Student: The target is a bacterial antitoxin protein with an Xre/MbcA/ParS-like toxin-binding domain: MSTLTEILSTDKIPAGEVSVFIKEIIQNTGVTEKTLAQAIGMSESQLHRMISKKSGNYRKHTVRPLERIAILVEEARKTLTAKGAKKWLNTPNPYLHDVAPILCLRSDKELEKVLSILASIKYGFPA

The starting binder is a nanobody, numbered sequentially rather than by an antibody scheme: EVQLVESGGGVVQPGGSLRLSCVASRITSALGFIAWYRQTPGNQRDWLATIAGSGMPAYADSVKGRFTVSRDNAKNTVYLQMNSLRPEDTALYYCRDGFRGYWGQGTLVTVSS

Structure prediction before any mutation:
Amino acid sequence: MSTLTEILSTDKIPAGEVSVFIKEIIQNTGVTEKTLAQAIGMSESQLHRMISKKSGNYRKHTVRPLERIAILVEEARKTLTAKGAKKWLNTPNPYLHDVAPILCLRSDKELEKVLSILASIKYGFPA
Amino acid sequence: EVQLVESGGGVVQPGGSLRLSCVASRITSALGFIAWYRQTPGNQRDWLATIAGSGMPAYADSVKGRFTVSRDNAKNTVYLQMNSLRPEDTALYYCRDGFRGYWGQGTLVTVSS
């Protein structure tokens, strides 16, 4: 039996919440707004508007690329130190054709690949 | 499995204050953020405030200046301090874990004379 509340709130994310989420990502990754915009497939001006906007809503699918970054950051910080995660996320990786992990998250399948590379560190493989 | 438990609701007079708590068995959302919402019968839930793992908050215009969100990571608890309460703040108050929308069962706040 699901609650009515789960049904009613599934598809819209308040803009104020998205703004804080973007700022939290920048703080945890050390990326520039330019790099973040590239990572999520937006222009810098679109990203800046999302950071600045205080009212209204975004659809979940619009926010999904940001969610992928946050998932990777959380897992990287669990596997590495906070400083190590920042370095790893931004360092070109040979298993990713010399592209930084944070730039390899354009789909859920890409996220899965990057997470598997990160997980290999737990088991003693270089990554 | 994530469990969220809201508490601290009750009956207060207009102008009064309450502090709500949201205890999580674990934080499973990316970057550990928790949001507060409220709902009146027949209406959709309204977003009130969000707090990120860092402690960075955001507020809806309707409650800015009256409500404050804070967190105590050692206790896996997020608080909503509600001041200058008005009858229109009467609602069922929920916390939510991340974008995935796991919700608690709610705590009732009634503001009436």

Where does it sit?

Tutor: On a mostly helical face, where the target's E17 and E24 flank nonpolar V20, F21 and A70. All structures and binding effects here are model predictions, not experimental findings. We compare each candidate with the template, the best design so far. Mutations are always the nanobody's.

Student: Evaluate R26->Q + L31->Y: better binder, worse, or equivalent?

Tutor: Worse, by prediction. Position 26 has no stable contact either way. In CDR1, L31 lies against a largely nonpolar target patch including F21, I25, A70 and V73. Tyrosine loses F21 and the nanobody shifts, so it is the likelier cause.

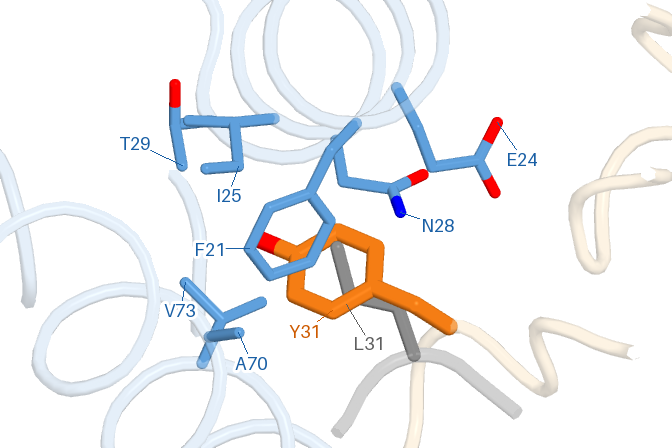
L31->Y near the target's F21, A70 and V73, with the old side chain gray, the new orange and target residues blue. In every panel, a dashed line is a polar contact in that particular model; the text goes by what most predictions agree on, which may be fewer bonds.

Student: Is G53->S + R96->K expected to enhance or reduce affinity?

Tutor: It is expected to reduce it. S53 in CDR2 gains a hydrogen bond to the target's E24, but CDR3 loses R96's salt bridge to E17. The shorter lysine only grazes that glutamate, which may outweigh the gain.

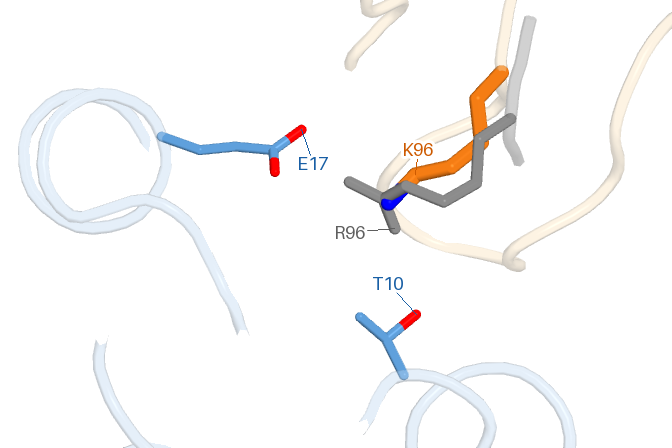
R96->K with the target's T10 and E17.

Student: Does M56->I bind worse than the template?

Tutor: No, it is predicted to be equivalent. Methionine in CDR2 touches the target's V20 and K23, while isoleucine keeps only V20, at no apparent cost.

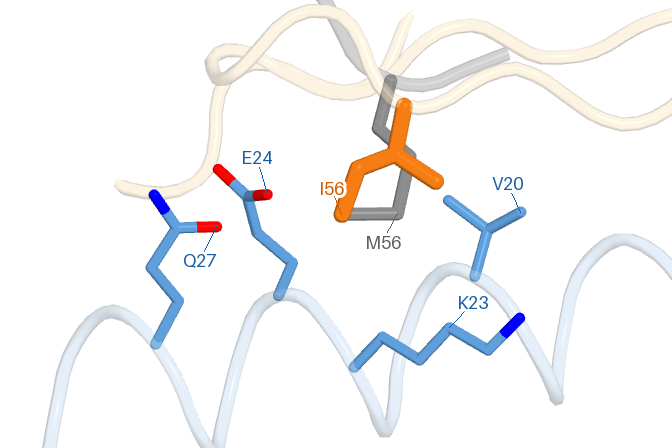
M56->I with the target's V20 and K23.

Student: Which direction does binding move with G98->V?

Tutor: Sharply downward in the prediction. G98 has no lasting target contact, yet with valine the nanobody cannot be placed reliably. Perhaps CDR3 needs glycine's small size or backbone freedom.

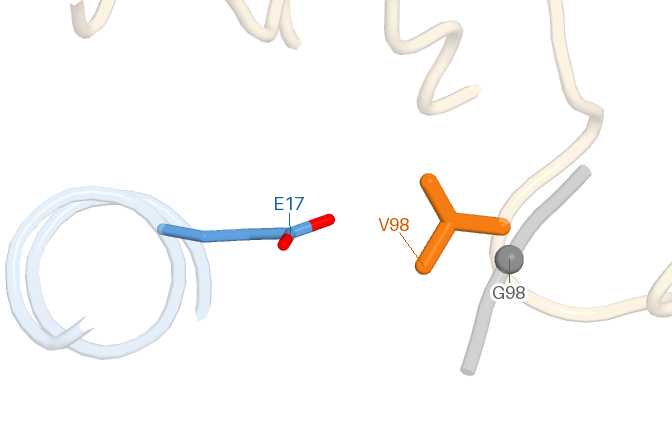
G98->V with the target's E17.

Student: Tell me if F33->W compromises binding.

Tutor: Yes, predicted binding suffers badly. F33 in CDR1 rests against the target's E17 and F21, and tryptophan keeps only F21. The nanobody's A30 gains a backbone hydrogen bond to E74, but its M56 leaves V20. The larger ring probably fits poorly.

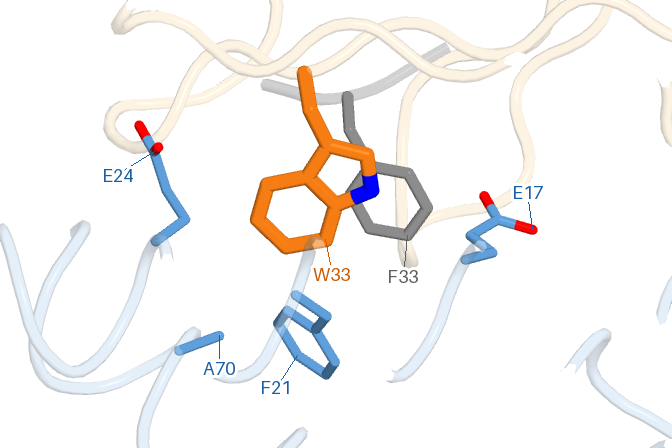
F33->W with the target's E17 and F21.

Student: How does S29->Y + R100->E rate: better, worse, or equivalent?

Tutor: Equivalent, as modelled. Y29 gains contact with the target's E67. In CDR3, position 100 trades one like-charge neighbor for another: arginine sits near the target's R64, glutamate near E67. The repulsion may simply have moved.

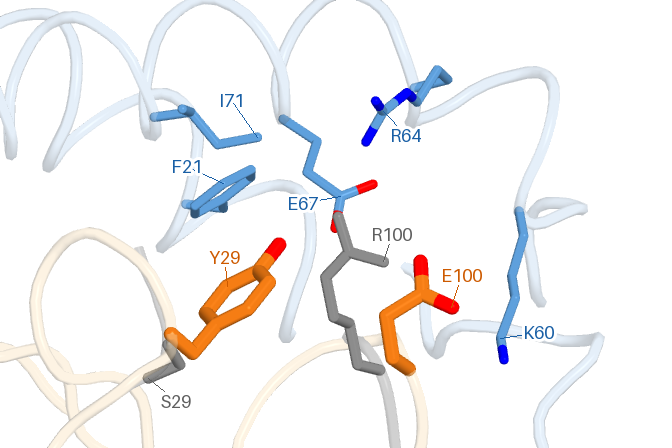
S29->Y + R100->E with the target's R64 and E67.

Student: Should we expect A30->I + A52->S to raise or lower affinity?

Tutor: We expect it to rise, and this becomes the template. A30 only brushes the target's E74, whereas isoleucine reaches F21 and A70. S52 keeps alanine's contact with E24 and adds a hydrogen bond. Either nonpolar burial or the new hydroxyl could be responsible.

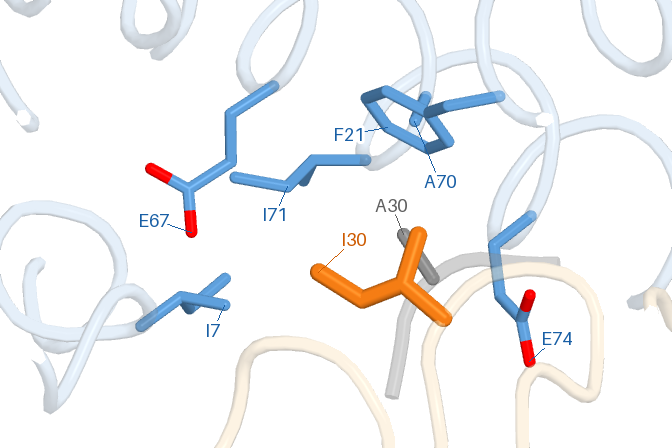
A30->I with the target's F21, A70 and E74.

Student: Is L31->F + M56->I worse than this template?

Tutor: Yes, it is predicted to be worse. F31 adds the target's I25 but gives up leucine's backbone hydrogen bond to E74, and I56 swaps E24 for V20. The nanobody's I30 also leaves A70, and its F99 leaves E17. Neither mutation can be singled out.

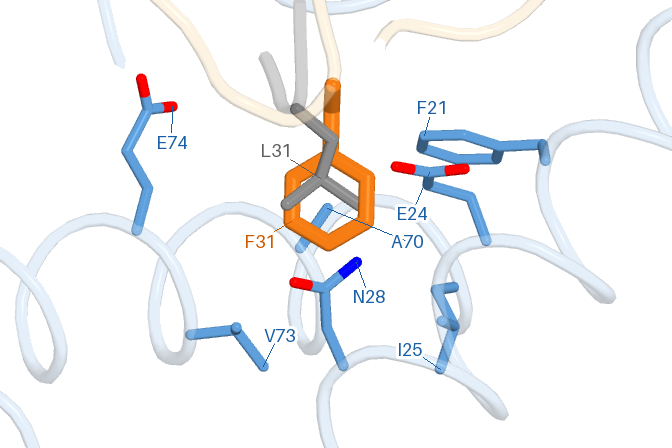
L31->F with the target's F21, I25 and E74.

Student: Which way does binding go with L31->F alone?

Tutor: It stays flat in the model. The ring adds the target's I25 and N28, perhaps offsetting lost backbone hydrogen bonds to E74 and, from the nanobody's S54, to E24. The previous setback therefore seems to involve I56 or the pairing.

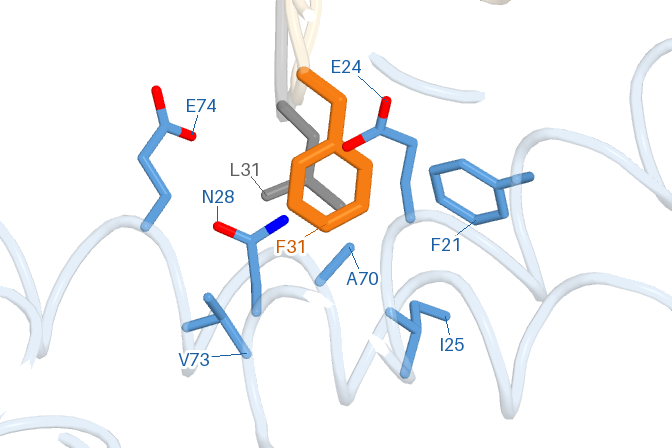
L31->F with the target's I25, N28 and E74.

Student: Does L31->N + S54->Y compromise binding?

Tutor: Yes, severely, with no dependable binding position predicted. Asparagine puts a polar group where leucine covers the target's F21, A70 and V73. Tyrosine replaces a small serine that hydrogen-bonds to E24. Either could be disruptive.

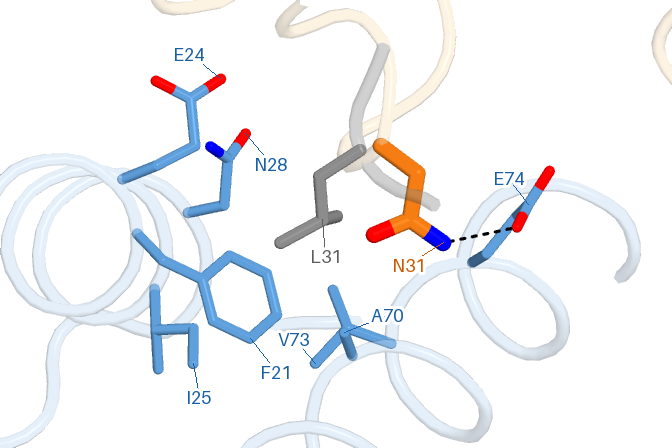
L31->N with the target's F21, A70 and V73.

Student: Evaluate F33->V against the template.

Tutor: An equivalent binder, by prediction. Of phenylalanine's target contacts, V20, F21 and E24, valine retains only F21. The nanobody repositions, its T50 reaching V20 and its F99 reaching E67. Shrinking this side chain seems easier to accommodate than enlarging it.

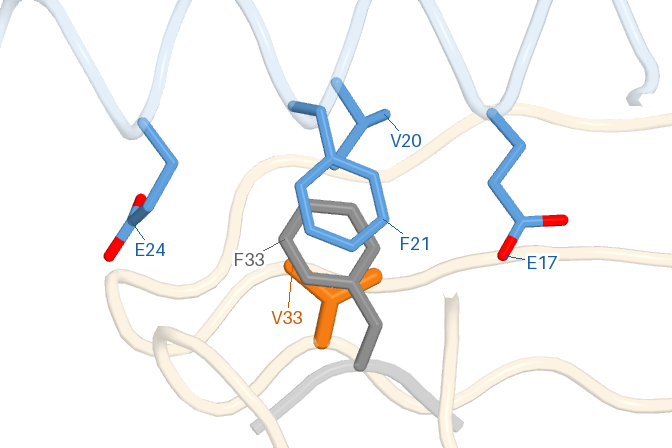
F33->V with the target's V20, F21 and E24.

Student: Is P57->I expected to enhance or reduce affinity?

Tutor: Neither is expected. Both residues only skim the target's V20 from CDR2, so there is probably little to gain or lose directly. The neighboring M56 trades the target's E24 for Q27.

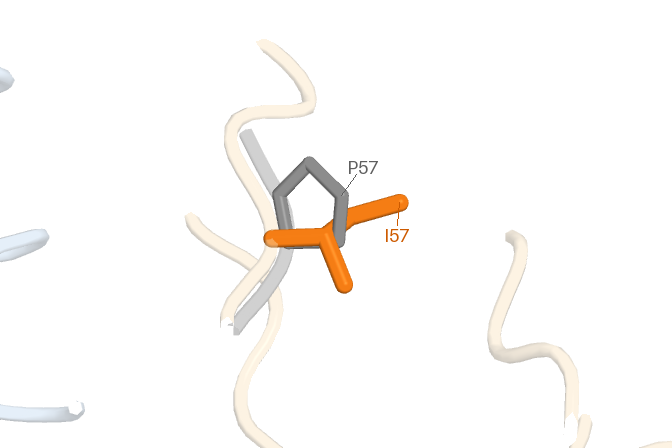
P57->I, with no target residue close enough to be drawn.

Student: Is F33->V + M56->E a worse binder than the template?

Tutor: Yes, far worse in the prediction. V33 keeps phenylalanine's contacts, but E56 loses methionine's hold on the target's K23 and E24. The nanobody shifts, breaking hydrogen bonds from its T50 to E17 and its S54 backbone to E24. Since valine alone is tolerated, I suspect the glutamate, possibly repelled by E24.

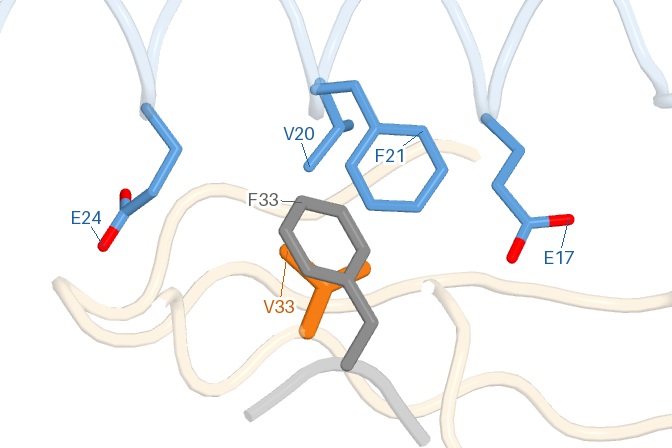
F33->V with the target's V20, F21 and E24.

Student: Where does binding move with P57->I + R100->Y?

Tutor: Upward, as computed, and both mutations enter the template. R100 hardly reaches the target's I7 and S9, whereas tyrosine hydrogen-bonds to K78. The nanobody shifts, and its I30 leaves A70 for E74 and R77. I57 remains marginal and is neutral alone, which points to tyrosine or the combination.

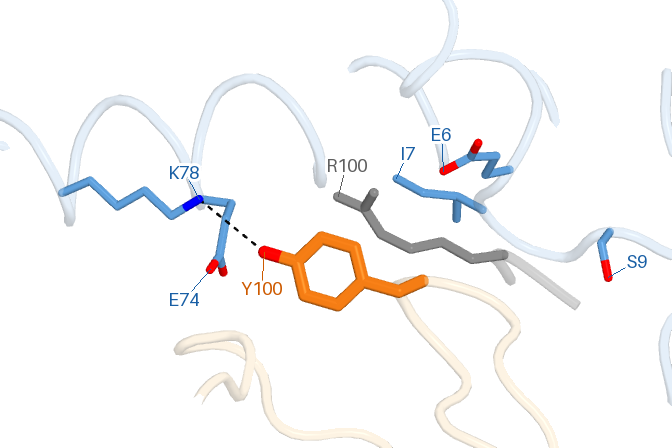
R100->Y with the target's I7, S9 and K78.

Student: Tell me if M56->I compromises binding on this template.

Tutor: It doesn't; it strengthens predicted binding and is carried forward. Methionine now touches only the target's K23, while isoleucine spans V20, K23 and E24. The same mutation is neutral on the starting design, so its value seems to depend on how the nanobody sits.

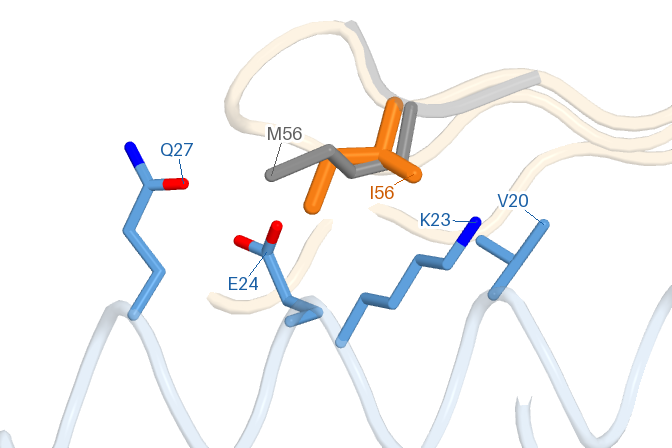
M56->I with the target's V20, K23 and E24.

Student: Is S29->N + L31->H better, worse, or equivalent?

Tutor: Much worse, the model says. N29 meets the target's E74 more closely, but H31 loses leucine's contacts with N28 and A70. The backbone hydrogen bonds from positions 30 and 31 to E74 both disappear. A polar residue at 31 is again a suspect, though not tested alone.

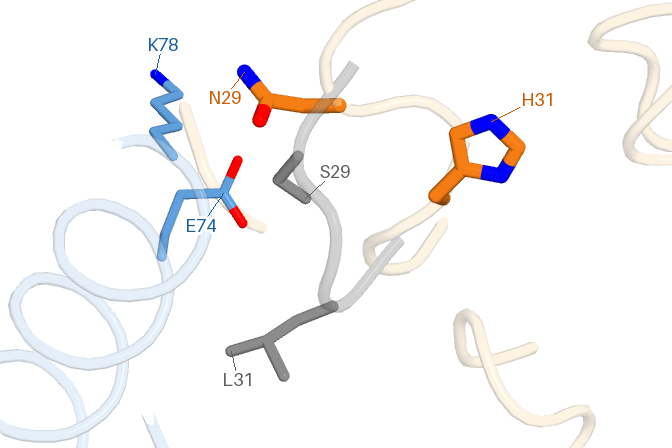
S29->N + L31->H with the target's E74 and K78, the old binder laid onto the new pose.

Student: Would S54->D be expected to raise or lower affinity?

Tutor: Neither, by prediction. Aspartate gives up serine's hydrogen bonds to the target's E24 and brings a like charge beside it. A hydrogen bond to N28 and contact with Q27 may compensate.

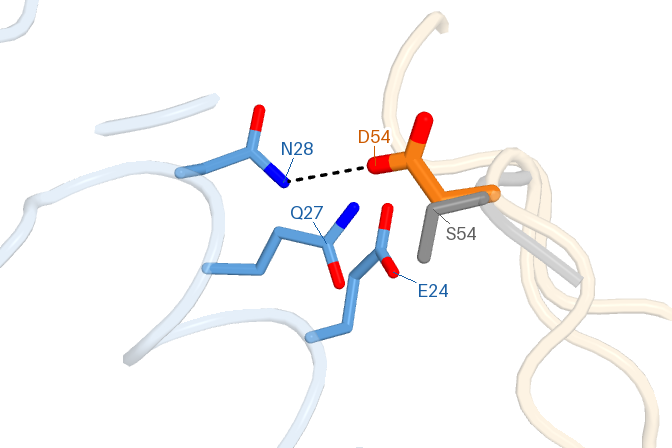
S54->D with the target's E24, Q27 and N28.

Student: Does G53->R + I56->L bind worse than the template?

Tutor: Yes, it is predicted to. R53, like glycine, merely grazes the target's E24 and forms no salt bridge. Leucine keeps K23 but loses V20 and E24, and the nanobody's F33 and T50 also leave V20. That thinner packing may explain it, though replacing glycine could contribute.

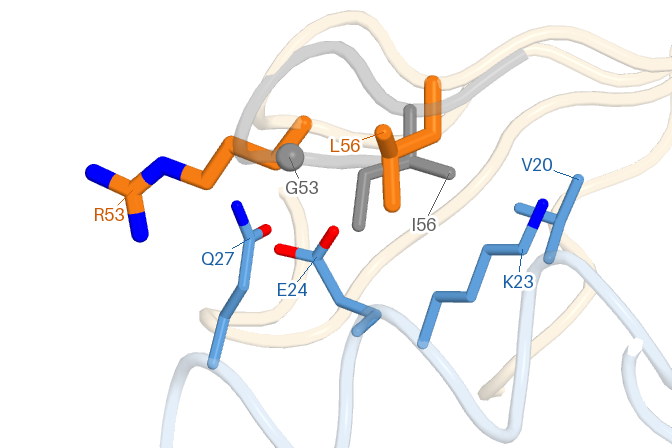
G53->R + I56->L with the target's V20, K23 and E24.

Student: Which design is best overall?

Tutor: The one carrying A30->I + A52->S + M56->I + P57->I + R100->Y. It is predicted to bind far better than the start, with a confidently modelled interface: EVQLVESGGGVVQPGGSLRLSCVASRITSILGFIAWYRQTPGNQRDWLATISGSGIIAYADSVKGRFTVSRDNAKNTVYLQMNSLRPEDTALYYCRDGFYGYWGQGTLVTVSS

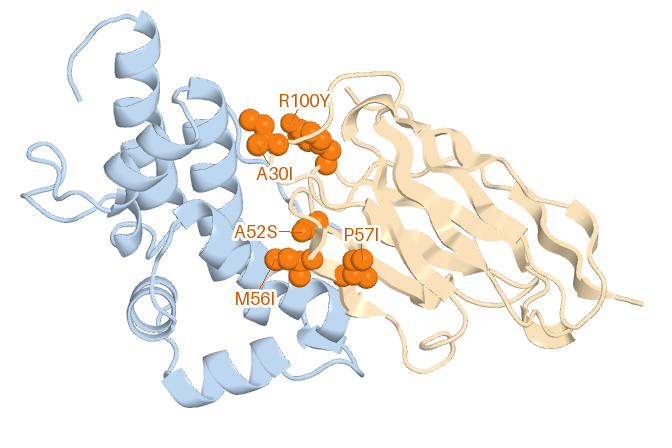
The final complex, with the target pale blue, the binder pale orange and side chains that differ from the start as orange spheres.

Student: So what does this target want from a binder?

Tutor: The predictions favor nonpolar side chains at nanobody positions 30, 31, 33 and 56. I30 and L31 lie along the target's A70 to K78 stretch, with backbone hydrogen bonds to E74. F33 covers V20 and F21, and I56 spans V20, K23 and E24. Phenylalanine at 31 or valine at 33 is tolerated alone. W47 and F99 add packing, though neither is varied here.

Around that core, the predictions favor hydroxyl groups facing charged target residues: T50 to E17, S52 and S54 to E24, and Y100 to K78. Keep G98, and probably R96, which ends up hydrogen-bonded to the target's S9. Avoid tryptophan at 33 and valine at 98. Be wary of polar residues at 31, glutamate or leucine at 56, tyrosine at 54 and replacing G53, though that evidence comes only from paired mutations.